# Designing an antibody Fv against a DeoR family repressor

The target is the DeoR family transcriptional repressor of the fructose operon, from Pseudomonadota.

Target sequence: MAEYFIRQFNVDKLILNAASIDVDRGLICTSSPVNASVARAMIDVSNRVIVVADHSKFTKSSLSVITRIEDVGVIVTDAGARGIIETVPEKLRKKFVIAH

Starting Fv, numbered sequentially along each chain: VH: EVQLQQSGAELVKAGASVKLSCPASGLTYTSYLMHWVKQRPEQGLEWIGRIYSTSGDIKFDPKFQGKATITADTSSNTAYLQLSSLTSEDTAVYYCARGINRSLKYWGQGTTLTVSS VL: DIQMTQSSSSFSVSLGDRVTITCKATEDIKNYLAWYQQKPGSAPRLLISGAKDLETGVPSRFSGSGSGKDYTLSITSLQTEDVATYYCQQGRSDPWTFGGGTKLEIK

Folding the sequences together gives this model.
Amino acid sequence: MAEYFIRQFNVDKLILNAASIDVDRGLICTSSPVNASVARAMIDVSNRVIVVADHSKFTKSSLSVITRIEDVGVIVTDAGARGIIETVPEKLRKKFVIAH
Amino acid sequence: EVQLQQSGAELVKAGASVKLSCPASGLTYTSYLMHWVKQRPEQGLEWIGRIYSTSGDIKFDPKFQGKATITADTSSNTAYLQLSSLTSEDTAVYYCARGINRSLKYWGQGTTLTVSS
Amino acid sequence: DIQMTQSSSSFSVSLGDRVTITCKATEDIKNYLAWYQQKPGSAPRLLISGAKDLETGVPSRFSGSGSGKDYTLSITSLQTEDVATYYCQQGRSDPWTFGGGTKLEIK
């Protein structure tokens, strides 16, 4: 399995593209269970996780869960997400960064 | 919320074995790393090892190889630490902890093991 | 194995102090460094991961710095609830190892 080989590496920063971010459930998701499992292996060997997603990814999702918003370092998004970020619990809002 | 509800305190005779449990709740996925950490009275923290829940792959600190056995039961989301041939050096608090980003983020409350002669 | 050394086993501190706790590795750990706080009778609590990344819910008076072999935990404006033992931990290489701990005591 690819995840066995990934766990042999050290990664300083992981840049992770999310298929969806469900702010109500606090979840970061991807398209399939295999992709989710691979992403978690990469997170395990990474010092910090940076999630990148435009505002269109902030949706409720039935996709496979990678991890929780609480368990990533930062989420980089665009100005279209500003309103949704305000609905996020206060302790987690610091994780969101609006890029220009 | 992730919670690790470790088994209760144990008093066990030297030479025997003990199996400590770490049932987990609040998990959003079944693929995780569970670590075990030993803390003797008035001493620091010692990493024992870890298990990957899905594959059962284990890594140990070499000094615990042969002393400690780490297992996991994915159907109950419970990790186990078995210690064999107990001596007074095994008297300690044993923690389970979930690993994320090469760190230990979620900790159980600890199980106190006392080895009597 | 990578050994982690915290040079001071204890500090006598006063409320409001700036406290600096150091941690040294025997080899470059590439910022795979965590800091934990432990109060008597409780499990350790992760404060900082990746040498510098403050965990959710940890007060901003805590900060981490350093690189390579040398790392520092700083507490500005010490509070009563900060009286605890602090451990560093490297996650670069197996076996994972902890520093010996630094206990803060009110003078």

All structures and binding effects here are computed predictions that would need confirming by experiment.

Mutant 1 combines heavy S55N/N101Q with light Y32F. Heavy Ser55 touches target Tyr4, heavy Asn101 hydrogen-bonds to the target backbone at Ile43 and Ser46, and light Tyr32 does so at Val11 and Val45. Predicted affinity rises, making this the current lead. Heavy Gln101 packs against target Ile43 and Val49 and bonds to the Asp71 backbone, which may outweigh the contacts lost at the other two sites.

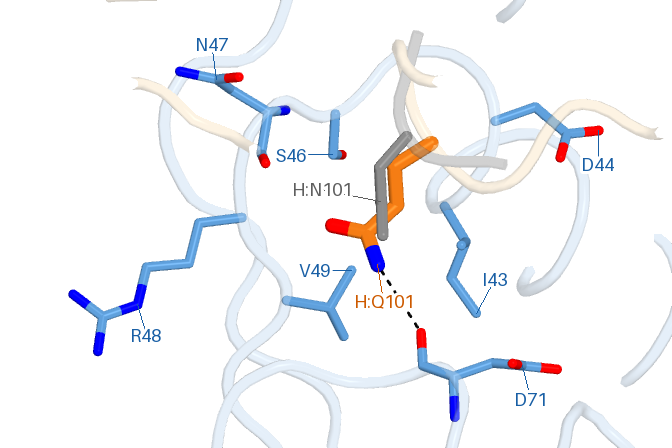
Heavy N101Q near target Ile43, Val49 and Asp71, with the old side chain gray, the new one orange and the target blue. Dashes in these pictures mark polar contacts in a single prediction; only those that persist from model to model count as bonds in the text.

Mutant 2 pairs heavy S31T with light F32I/G50L. Heavy Ser31 hydrogen-bonds to target Arg40, light Phe32 rests on target Asn10 and Asn47, and light Gly50 grazes that same Asn47. Predicted affinity drops sharply, and the current lead stays. No reliable pose emerges, so crowding by the new leucine is only a guess.

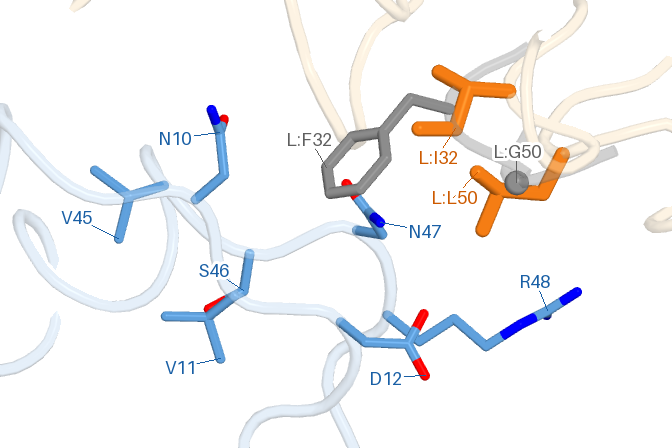
Light F32I/G50L beside target Asn10, Asn47 and Arg48.

Mutant 3 is heavy Y29H/L33T/I100E. The tyrosine lies against target Arg40, Ile66 and Thr67, the leucine against Asp44, and the isoleucine against Asp71. It is predicted to bind far worse and is dropped. The pose is uncertain, but three packing residues turn more polar, and glutamate might repel target Asp71.

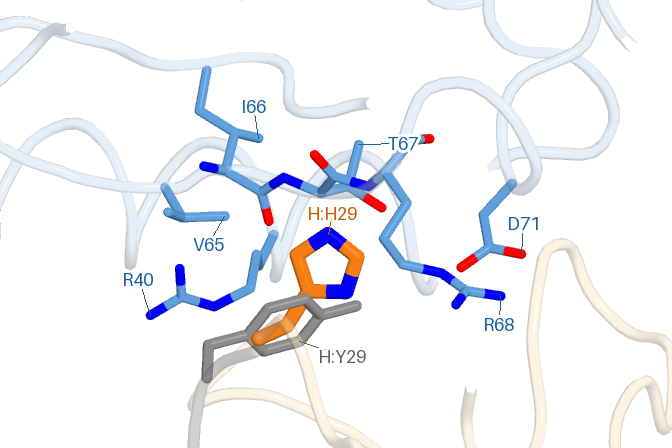
Heavy Y29H, overlaid on the earlier pose, near target Arg40, Ile66 and Thr67.

Mutant 4 joins heavy T28V/S31D to light K52D. Heavy Thr28 touches target Leu27 and Arg68, heavy Ser31 bonds to target Arg40, and light Lys52 has no steady partner. The modelled interface is plausibly more stable, and all three edits carry forward. Heavy Val28 adds target Val65, while heavy Asp31 and light Asp52 form salt bridges with target Arg40 and Arg48, respectively. Charge pairing and hydrophobic packing may both contribute.

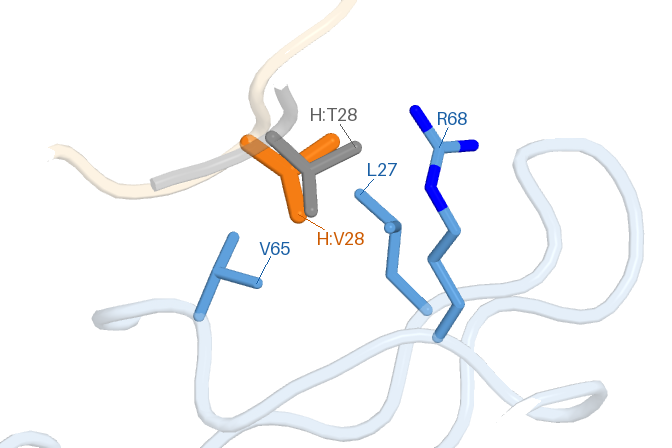
Heavy T28V among target Leu27, Val65 and Arg68.

Mutant 5 is light D53E/E55Q/R92Y. Light Asp53 by now only brushes target Gly73, light Glu55 has no lasting contact, and light Arg92 leans on target Asn10. The binder is expected to engage more readily and becomes the current lead. The tyrosine keeps the Asn10 contact, the glutamine stays free, and light Glu53 forms a salt bridge with target Arg48, probably helped by its longer reach.

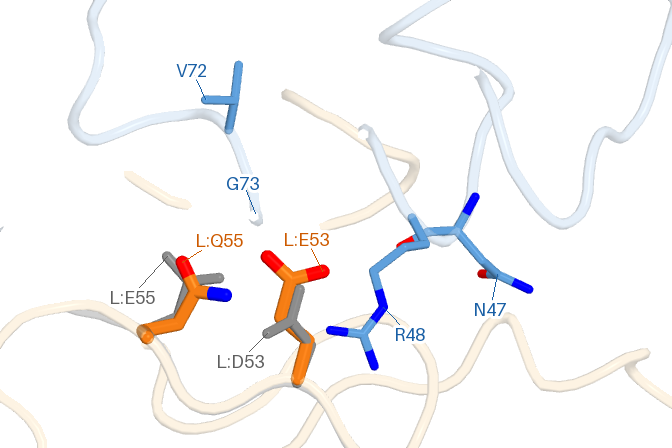
Light D53E/E55Q near target Arg48 and Gly73.

Mutant 6 is heavy T30N/I58T/K105R. Of these, only heavy Lys105 holds the target steadily, through the Glu70 backbone and a salt bridge to Asp71. Predicted binding is about the same, so the current lead stands. Arginine keeps the charge and reproduces both contacts, which likely explains the tie.

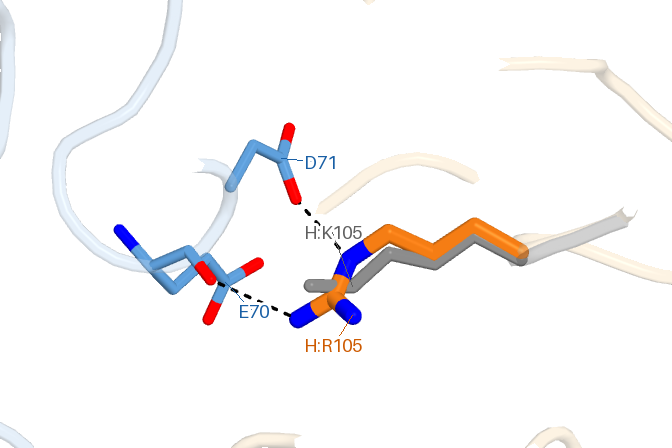
Heavy K105R beside target Glu70 and Asp71.

Mutant 7 pairs heavy G99A with light N31G. The old residues skim target Asp44 and Asn47, respectively. Computed affinity rises, and this becomes the current lead. Heavy Ala99 makes no steady contact, but the light Gly31 backbone bonds to target Asn47, and heavy Leu33 and Tyr106 regain target Asp44 and Arg68, respectively. Other bonds disappear, so the benefit may come indirectly from how the loops settle.

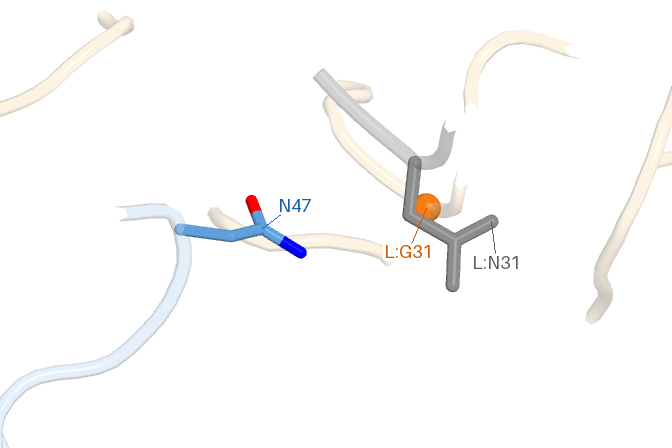
Light N31G beside target Asn47.

Mutant 8 is heavy Y52D/R102T/Y106H. Heavy Tyr52 touches target Arg7. Heavy Arg102 hydrogen-bonds to target Asn10 and the Phe9 and Asp44 backbones, and heavy Tyr106 to target Arg68 and Asp71. Predicted affinity falls steeply, and the edits are discarded. There is no dependable pose to inspect, though threonine seems too short to replace the arginine's network.

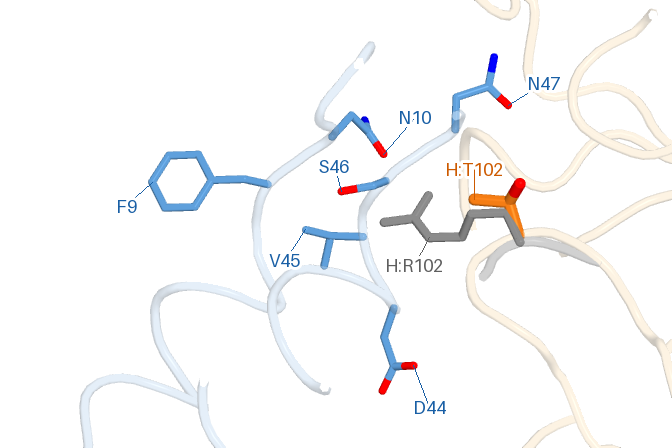
Heavy R102T, overlaid on the earlier pose, near target Phe9, Asn10 and Asp44.

Mutant 9 combines heavy K105R with light E53D/D94G. Heavy Lys105 holds target Glu70 and Asp71, light Glu53 pairs with target Arg48, and light Asp94 has no steady partner. It is predicted to bind worse and is set aside. The arginine misses target Glu70 this time, and light Asp53 touches target Arg48 without a salt bridge. Since mutant 6 tolerates heavy K105R, the shortened acid is the likelier cause.

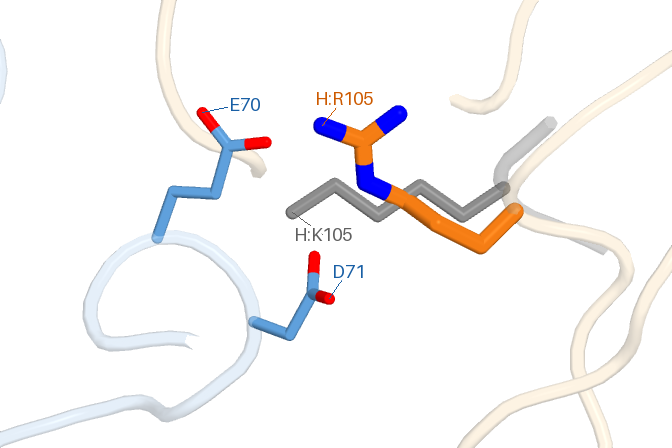
Heavy K105R with target Glu70 and Asp71.

Mutant 10 joins heavy V28Q/I100N to light G50N. Heavy Val28 contacts target Leu27, Val65 and Arg68, heavy Ile100 rests on target Asp71, and the light Gly50 backbone bonds to target Arg48. The modelled interface is plausibly less stable, so the current lead remains. Both asparagines add hydrogen bonds, but packing against target Val65 is lost, along with the isoleucine's contact. The new bonds may not repay the cost of stripping water from polar groups.

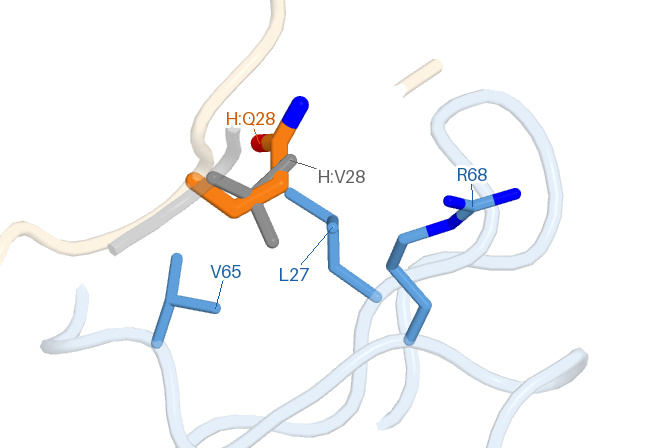
Heavy V28Q among target Leu27, Val65 and Arg68.

Mutant 11 pairs heavy Q101N/K105R with light D52S. Heavy Gln101 fits against target Ile43 and Val49, heavy Lys105 holds target Glu70 and Asp71, and light Asp52 pairs with target Arg48. The binder is expected to engage less readily, and nothing carries forward. Heavy Asn101 still bonds to the target backbone but loses the packing, heavy Arg105 misses target Glu70, and light Ser52 trades a salt bridge for a hydrogen bond. Any of these could matter.

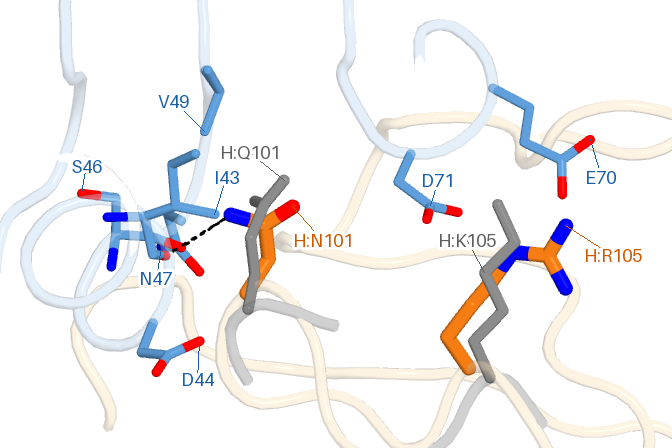
Heavy Q101N/K105R near target Ile43, Val49, Glu70 and Asp71.

Mutant 12 is heavy Y29F/D31N/N55Y. The tyrosine contacts target Arg40, Ile66 and Thr67, the aspartate pairs with Arg40, and the asparagine has no regular partner. With these edits, predicted binding is worse, and the current lead holds. Heavy Tyr55 reaches target Glu3, but heavy Phe29 loses target Thr67 and neutral heavy Asn31 gives up the salt bridge. The losses probably outweigh the gain.

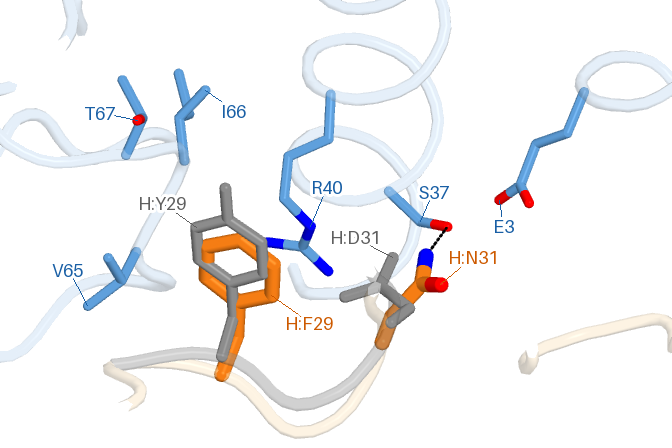
Heavy Y29F/D31N near target Arg40, Ile66 and Thr67.

Mutant 13 combines heavy R102K with light F32L. The arginine contacts target Phe9, Asn10, Asp44 and Val45, and the phenylalanine covers target Asn10 and Asn47. Computed affinity falls, and neither edit is kept. Lysine retains only target Val45, and leucine only Asn47. Positive charge alone seems a poor substitute for arginine's branched, hydrogen-bonding tip, though the missing ring may also count.

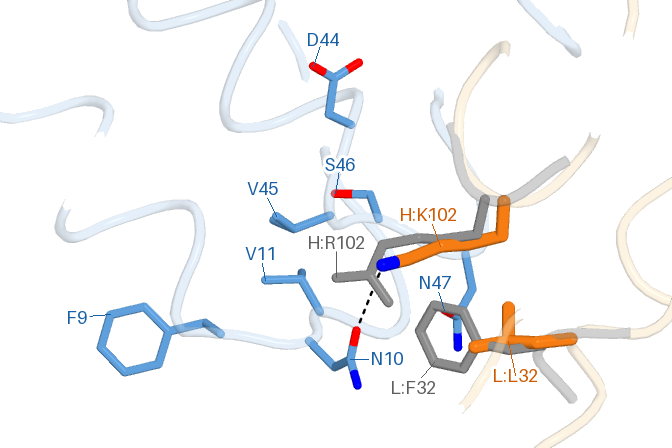
Heavy R102K and light F32L near target Asn10, Val45 and Asn47.

Mutant 14 is light G31S/T56W/Y92Q. The glycine bonds to target Asn47, the threonine touches target Lys91 and hydrogen-bonds to Lys95, and the tyrosine lies on target Asn10. Predicted affinity goes down, leaving the current lead unchanged. Serine keeps the backbone bond, tryptophan gains target Lys94 but loses Lys95, and glutamine swaps packing for a hydrogen bond to Asn10. Either exchange could be responsible.

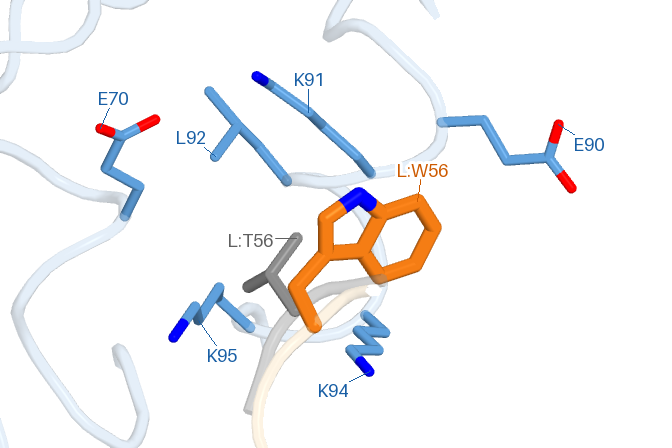
Light T56W beside target Lys91, Lys94 and Lys95.

Mutant 15 is heavy R102Y/Y106F. The arginine bonds to target Phe9, Asn10 and Asp44, and the tyrosine to target Arg68 and Asp71. It is predicted to bind far worse and is dropped. No trustworthy pose results, but losing both the arginine's tip and the tyrosine's hydroxyl plausibly breaks both networks.

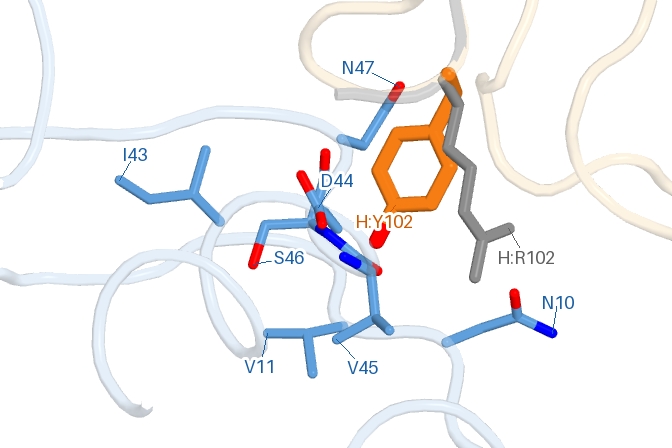
Heavy R102Y, overlaid on the earlier pose, near target Asn10, Asp44 and Val45.

The best design overall is mutant 7, predicted to bind far better than the start. It carries heavy T28V/S31D/S55N/G99A/N101Q and light N31G/Y32F/K52D/D53E/E55Q/R92Y.

Final sequence: VH: EVQLQQSGAELVKAGASVKLSCPASGLVYTDYLMHWVKQRPEQGLEWIGRIYSTNGDIKFDPKFQGKATITADTSSNTAYLQLSSLTSEDTAVYYCARAIQRSLKYWGQGTTLTVSS VL: DIQMTQSSSSFSVSLGDRVTITCKATEDIKGFLAWYQQKPGSAPRLLISGADELQTGVPSRFSGSGSGKDYTLSITSLQTEDVATYYCQQGYSDPWTFGGGTKLEIK

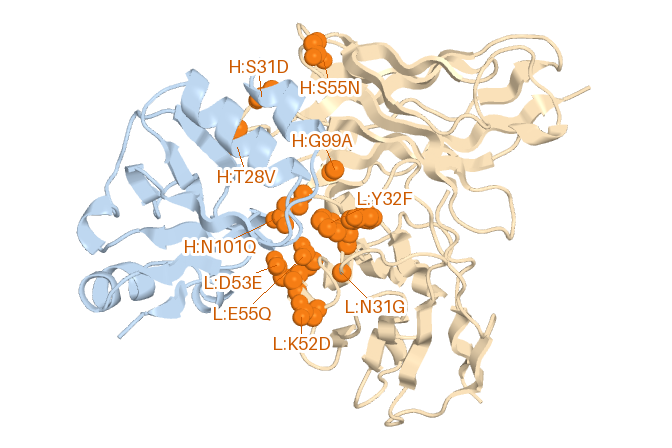
The final complex, with the target pale blue, the binder pale orange and changed side chains as orange spheres.

What does this target want from a binder? The predictions favor acids facing its arginines: heavy Asp31 for target Arg40, and light Asp52 and Glu53 for target Arg48. In the third heavy loop, they favor Gln101 reaching target Ile43 and Val49, Arg102 bonding around target Asn10 and Asp44, and a positive residue at 105 alongside Tyr106 at target Asp71. Packing comes from hydrophobic heavy Val28 and Ile100 and aromatic heavy Tyr29, light Phe32 and light Tyr92. Small residues suit light positions 31, 50 and 56.

Because the edits come in groups, each preference is an inference. Still, the predictions argue against replacing heavy Arg102 or Tyr106, neutralizing or shortening the paired acids, and trading packing for extra hydrogen bonds.